# Refining a nanobody against the IS66 accessory protein TnpB

The target is the IS66 family insertion sequence element accessory protein TnpB: MILSSAIRAYVYAEAVDMRKSIDALGQIVAMSMGLNPLSGHVFVFIARRRDKAKLLVWDRHGFWVLYKRLERGRFADPARLAGNGIAMSELVAWLDGIDLSRVKRLPAVTASMVA

The binder starts as this nanobody: QVQLQESGGGLVMTGGSLRLSCAVSGRTSSIFIMAWFRQAPGKEREFVSGMLWSVGLIYSADSVKDRFTISRDKTKNTVYLQMNSLKPEDTAVYYCAALLNPSAIYIAEVSEFNYWGQGTQVTVSS

This is the structural model for those sequences.
């Protein structure tokens, strides 16, 4: 059984005003991140105070935005998550308030030989 | 197969404007992104501006985003690059390129683009 682990989350490194429209967020993905906003991957935008997040997702027919506001506390600093994307399991943990810098992952299996 | 033919290059003064054209032919229904790249002497080819073909979403390099505009004519299968407020550092060969893979993650990388035109020279004099 293949779970769809091909979907990743890409975190934008800079804070974003949560009033930005779907179109404005898609333009950030394309213009600022250089990534494909129609890829079906999740793009994550975080408010300056880290109390709010928007997730932008394309589903073949249109864009969805998932918007979460914390009533207390802050999301962990996303700066270490920017880059080549994170697994959806990591995104879910981060949205639950887990600081991923303190979490141990299972090692990835690679087909390599030690010299 | 996609064929791309640039035109509209030339010599222009600093502060001037120029419009490049790219005629697109062949299997145009397979195109996901059309983009413009440029290459100055001794430098690597760099992304200028692109358009996600099906939705018309435009994206541009920071250095040109307020001066250059990509557009298309739906009836002519032609892509344009309107270049305004030209500077000497804009001097380069400009290339039209097509990306066909709708699953590509990186949409401004030279290696992701499948088809290229021959290029058109733009020279901006002081």
């Amino acid at each position: 059984m293949i779970l769809s682990s091909a979907i990743r989350a890409y975190v934008y490194a800079e804070a974003v005003d949560m009033r930005k429209s779907i179109d404005a967020l898609g333009q950030i993905v394309a213009m600022s991140m250089g990534l494909n906003p129609l890829s079906g991957h999740v793009f994550v935008f975080i408010a300056r105070r880290r109390d709010k997040a928007k997730l932008l997702v394309w589903d073949r027919h249109g864009f969805w935005v998932l918007y979460k506001r914390l009533e207390r506390g802050r999301f962990a600093d996303p700066a270490r998550l920017a880059g080549n994307g994170i697994a959806m399991s990591e995104l879910v943990a981060w949205l639950d308030g887990i600081d991923l810098s303190r979490v141990k992952r299972l090692p990835a299996v690679t087909a390599s030989m030690v010299a | 197969q996609v064929q791309l033919q640039e035109s509209g290059g030339g010599l222009v003064m600093t502060g001037g404007s120029l419009r490049l054209s790219c005629a697109v032919s062949g299997r145009t229904s397979s195109i996901f992104i059309m983009a413009w790249f440029r290459q100055a002497p001794g430098k690597e080819r760099e992304f200028v501006s692109g358009m996600l073909w099906s939705v018309g979403l435009i994206y541009s390099a920071d250095s040109v985003k307020d001066r250059f505009t990509i557009s298309r004519d739906k009836t002519k299968n032609t892509v344009y690059l309107q270049m305004n407020s030209l500077k000497p550092e804009d001097t380069a060969v400009y290339y039209c390129a097509a990306l066909l893979n709708p699953s590509a993650i990186y949409i401004a990388e030279v290696s992701e683009f499948n088809y290229w035109g021959q290029g058109t020279q733009v020279t901006v004099s002081s």

The site centres on a target loop running through G34, L35, N36, P37 and L38, flanked by A30 and M31 on a helix and Y10 on a strand. The nanobody's CDR3 lies along this loop, forming hydrogen bonds through its backbone. CDR1 meets target N36 and L38, while CDR2 spans loop and helix.

Everything said here about binding, structures and outcomes alike, is computed rather than measured. Residues are numbered sequentially along each chain, not by an antibody scheme. Each mutant is compared with the parent sequence, meaning the best design so far.

## F32N+Y59I+I107T

F32N+Y59I+I107T is predicted to diminish binding and is dropped. In the parent sequence, F32 rests on target N36 and L38, Y59 on the helix, and I107 between helix and loop. The mutant cannot be placed reliably. Lost hydrophobic surface may be responsible, but no single substitution can be blamed.

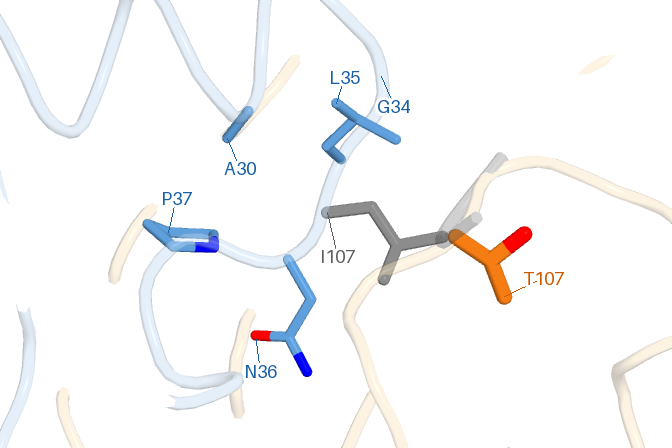
I107T overlaid on the parent pose near target A30 and G34 to P37, with the old side chain gray, the new one orange and target residues blue. Here and below, any dashes link polar atoms that lie close in one sampled model; the text goes by what most predictions agree on, which may be fewer bonds.

## Y59A

Y59A comes out behind in the prediction and is discarded. This CDR2 tyrosine covers target A30 and M31, which alanine is probably too short to do, although the mutant's pose is uncertain.

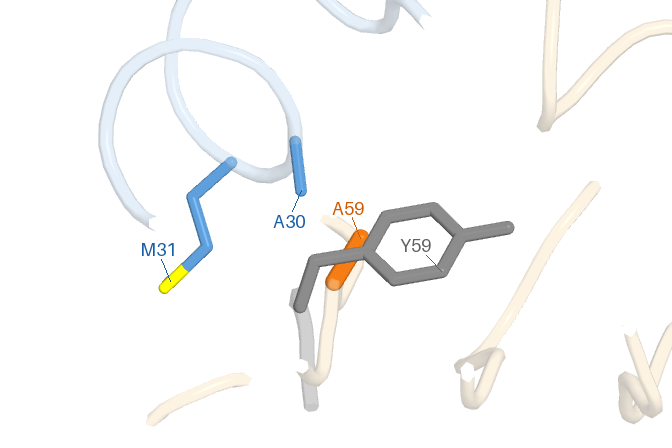
Binder Y59A beside target A30 and M31.

## F32W

F32W is expected to hurt, so phenylalanine stays. Tryptophan is also aromatic, but its larger ring system may fit poorly against target N36 and L38. There is no dependable pose to confirm this.

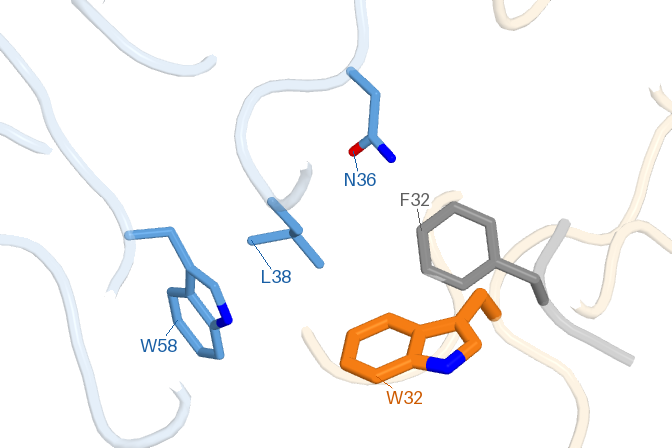
Binder F32W with target N36, L38 and W58.

## I107Y

With I107Y, predicted affinity decreases, and isoleucine is retained. It nestles against target A30, L35 and N36 while its backbone bonds to that of G34. Tyrosine might crowd this junction, though its placement is unresolved.

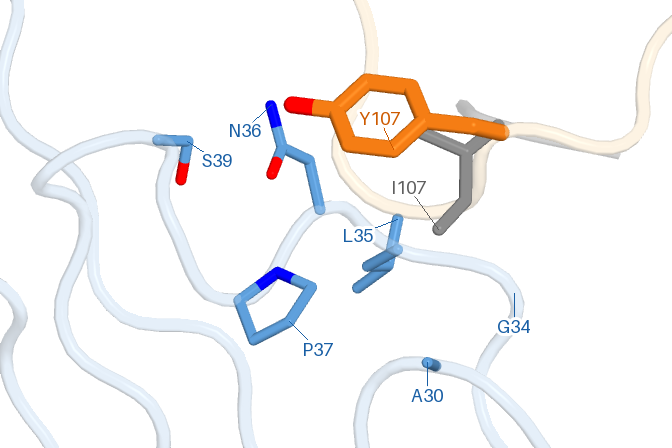
I107Y overlaid on the parent pose, with target A30, G34 to P37 and S39.

## F32R+P102T+A108S

The F32R+P102T+A108S mutant is less likely to bind, by the model, and is set aside. Binder F32 and the backbone of P102 both engage target N36, whereas A108 only grazes target G34. Disturbance around N36 is a plausible cause, but the mutant has no trustworthy pose and the substitutions cannot be separated.

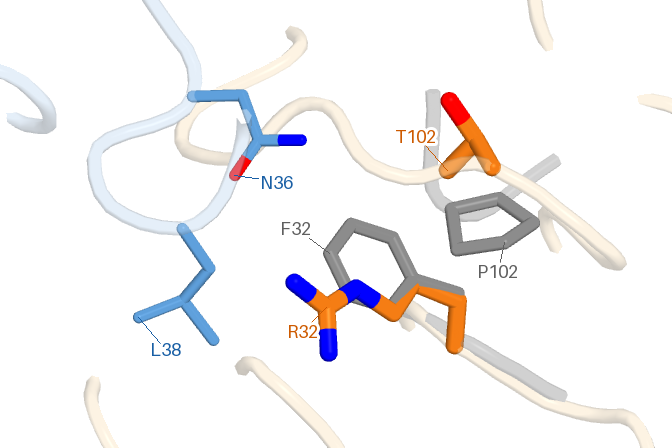
F32R and P102T overlaid on the parent pose near target N36 and L38.

## S103G

S103G leaves predicted affinity about the same and is not adopted. Serine has no lasting contact, and glycine merely brushes target N36. Elsewhere, the backbone of binder I58 gains a hydrogen bond to target Q27, without evident net benefit.

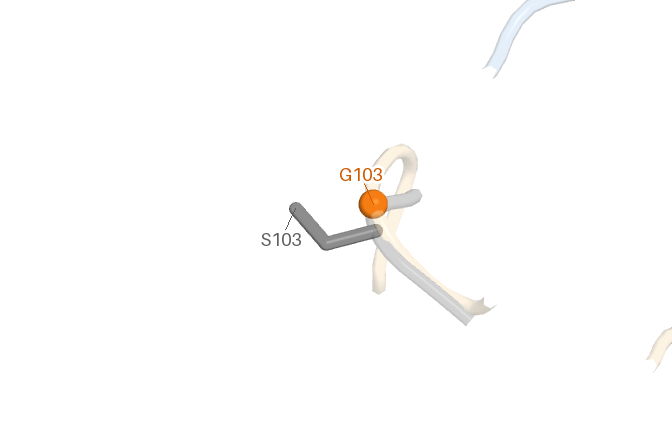
Binder S103G, with no target residue near enough to draw.

## Y106S

Y106S comes out roughly level in the prediction, so the parent sequence stands. Tyrosine leans on target L35, while serine only skims target G34. The ring's contact therefore appears dispensable.

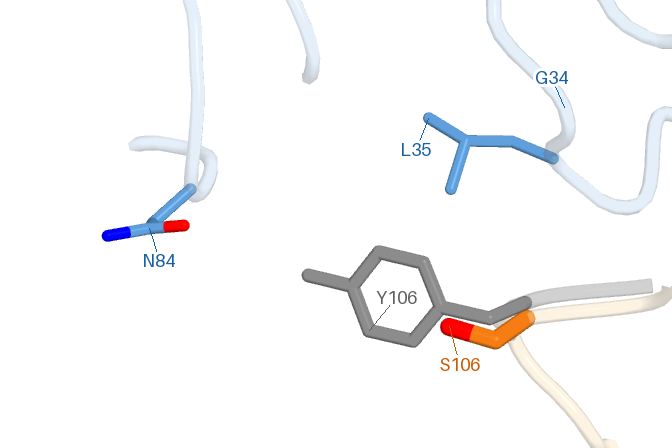
Binder Y106S with target G34, L35 and N84.

## L57F

L57F is predicted to boost binding and enters the parent sequence. The CDR2 leucine only just reaches target G26, Q27, A30 and P37, whereas phenylalanine settles against G26, Q27, P37 and F63. Because glycine has no side chain, G26 probably leaves room on the helix that a broad, flat ring can fill.

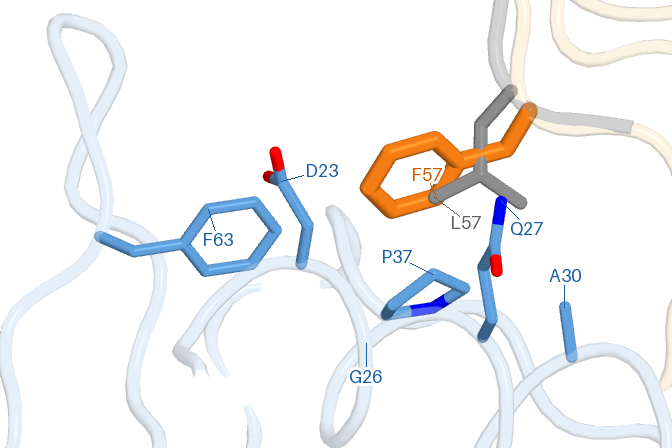
Binder L57F among target D23, G26, Q27, A30, P37 and F63.

## F57H+I58F+Y106W

F57H+I58F+Y106W falls far behind in the prediction and is rejected. Beforehand, F57 sits between the target's helix and loop, I58 grazes target M31, and Y106 meets target L35. Afterwards, no reliable pose emerges. Polar histidine may be a poor replacement for the phenyl ring, but either of the other substitutions could contribute.

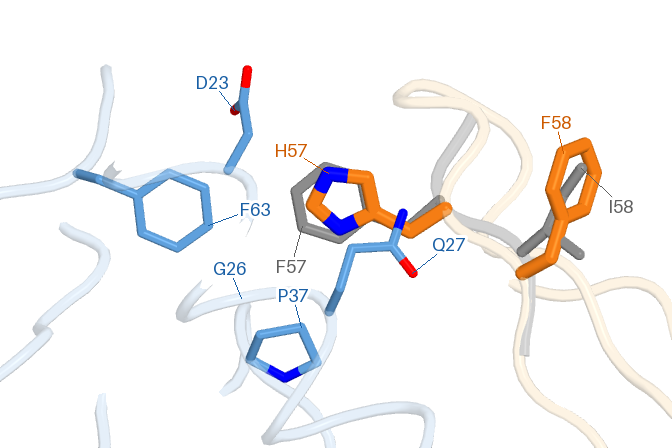
Binder F57H and I58F near target D23, G26, Q27, P37 and F63.

## I105L

Predicted affinity increases with I105L, which is carried forward. Both residues contact target Y10 and L35 and pair backbones with N36, but leucine gives up the contact with target H41. The contacts thus do not explain the gain. Moving the side chain's branch away from the backbone may allow an easier fit.

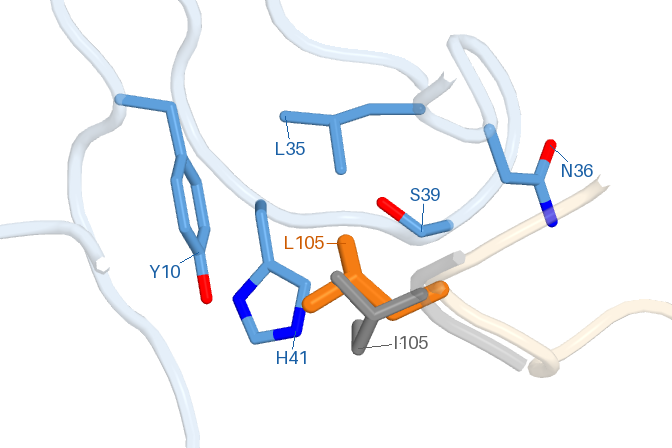
Binder I105L with target Y10, L35, N36, S39 and H41.

## I58Y

I58Y is expected to hurt this parent sequence and is not kept. Isoleucine lightly touches target Q27 and M31, while tyrosine brushes only Q27, and binder I107 loses its packing against target G34. The larger residue seems to unsettle the interface without finding a firm contact.

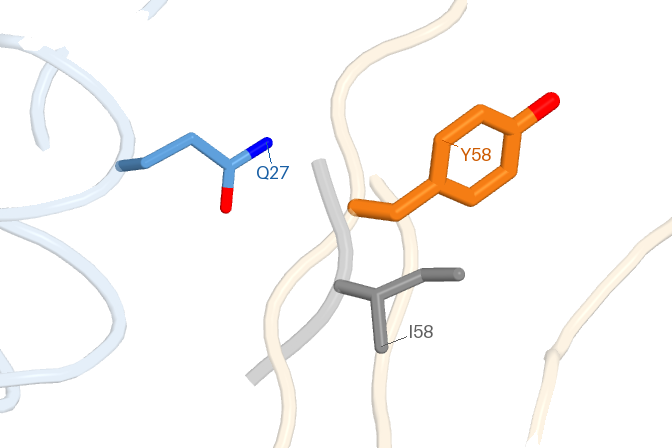
Binder I58Y beside target Q27.

## S103Q

S103Q is predicted to diminish binding sharply, so serine remains. Its faint contacts with target N36 and S39 disappear, and binder F57 separates from target F63. Since glycine is tolerated here, the likely problem is a long side chain that shifts how the nanobody sits.

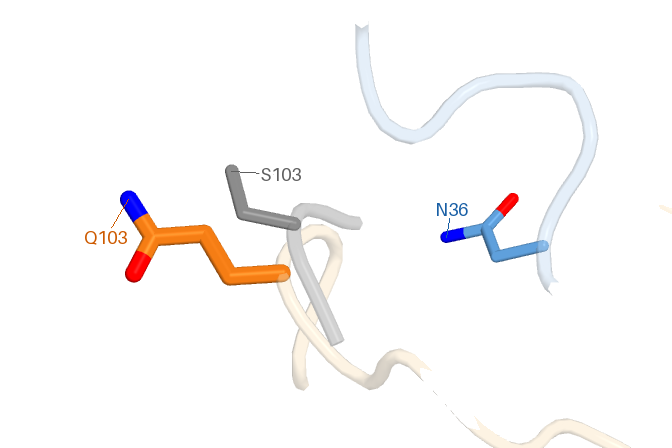
Binder S103Q beside target N36.

## A104I

A104I comes out ahead in the prediction and joins the parent sequence. The backbone hydrogen bond to target N36 persists, and the larger side chain now also presses against that residue. Binder I58 gains a backbone hydrogen bond to target Q27, suggesting closer seating at the helix too.

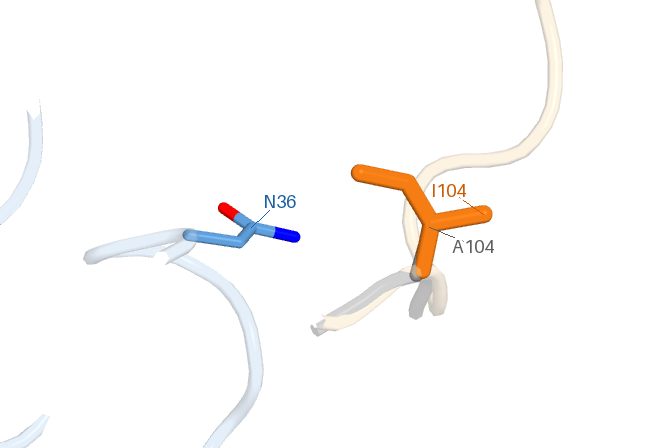
Binder A104I beside target N36.

## I58Y on the A104I background

This time I58Y makes little difference to predicted affinity, and the parent sequence is unchanged. Tyrosine preserves the backbone bond to target Q27 and adds packing there. That bond, absent in the earlier attempt, may be why the same substitution is now tolerated.

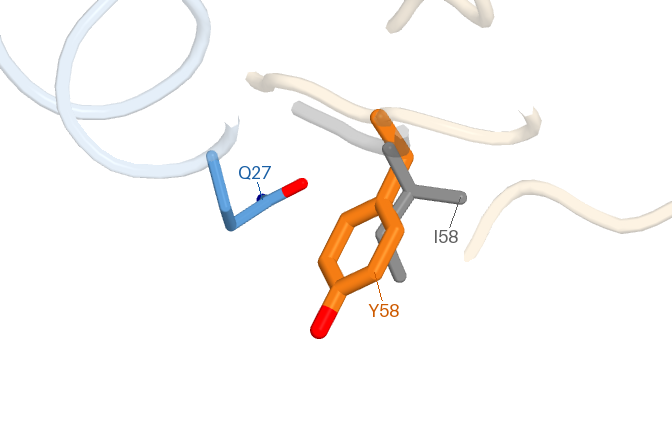
Binder I58Y with target Q27.

## I58V+P102L+I104R

Predicted affinity decreases steeply with I58V+P102L+I104R, which is discarded. V58 and R104 keep their backbone bonds to target Q27 and N36, respectively. However, L102 loses proline's backbone bond to N36, and arginine lacks isoleucine's packing there. A looser hold on N36 is a reasonable explanation, perhaps because rigid proline helps shape CDR3, but none of these substitutions is tested alone.

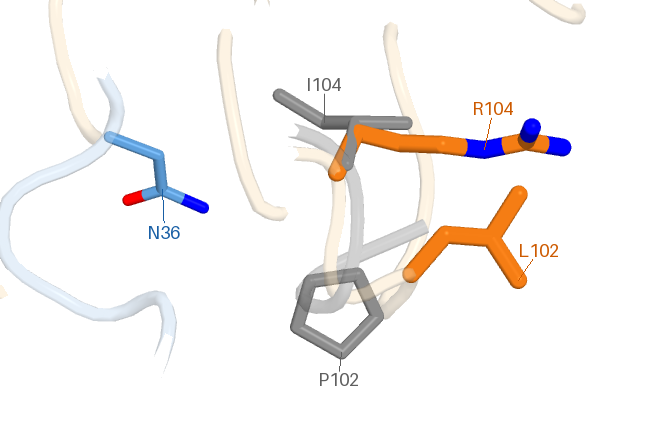
Binder I104R and P102L around target N36.

## L52F+I58Y+A108K

The L52F+I58Y+A108K mutant is more likely to bind, by the model, and becomes the parent sequence. F52 retains leucine's contacts with target P37 and L38 and extends to N36. Y58 keeps the backbone bond to target Q27 and lies against Q27 and M31. K108 just reaches target G34, where alanine has no steady contact.

Meanwhile, binder F57 picks up target L38, and I104 stops packing against target N36. Broader aromatic coverage by CDR2 may explain the gain, but the credit belongs to the combination, as I58Y alone is neutral on this background.

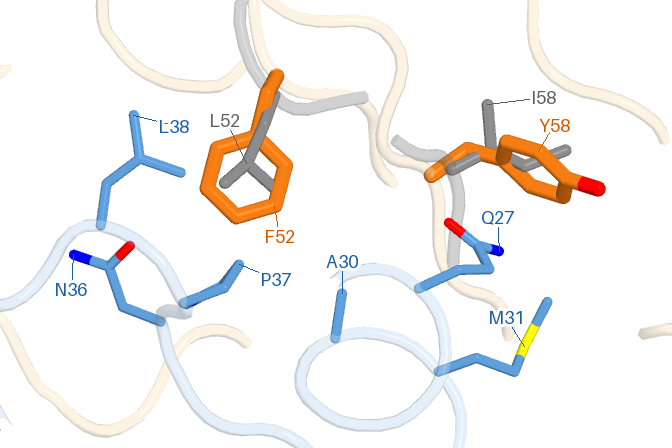
Binder L52F and I58Y with target Q27, A30, M31, N36, P37 and L38.

## The final design

The best design carries L52F+L57F+I58Y+A104I+I105L+A108K: QVQLQESGGGLVMTGGSLRLSCAVSGRTSSIFIMAWFRQAPGKEREFVSGMFWSVGFYYSADSVKDRFTISRDKTKNTVYLQMNSLKPEDTAVYYCAALLNPSILYIKEVSEFNYWGQGTQVTVSS

It comes out far ahead of the starting nanobody in the prediction, and its interface is modelled with confidence.

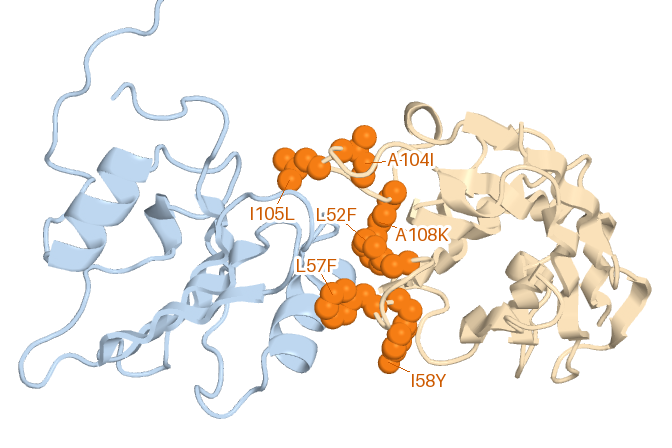
The whole final complex, with the target pale blue, the binder pale orange and side chains that differ from the start as orange spheres.

## What this target wants from a binder

The predictions favor a binder that holds the target loop with its backbone and surrounds it with largely hydrophobic side chains. In CDR3, P102, I104 and L105 form backbone hydrogen bonds to target N36. Isoleucine is preferred to alanine at 104, leucine at 105 suits target Y10 and L35, and isoleucine at 107 fits between loop and helix.

Aromatic residues are favored around this core. The clearest case is binder F57, against target G26, Q27, P37 and F63. Binder F32 and Y59 are worth preserving on the loop and helix, respectively, and V55 adds a small nonpolar contact with target L38. F52 and Y58 are supported only as a set with K108.

The predictions argue against enlarging binder F32 to tryptophan or I107 to tyrosine, trimming Y59 to alanine, or placing glutamine at 103, where small serine or glycine is tolerated. Combinations that replace F57, or P102 and I104, fare especially poorly. Y106, by contrast, accepts serine, so the amount of contact a residue makes is an imperfect guide to how safely it can be changed.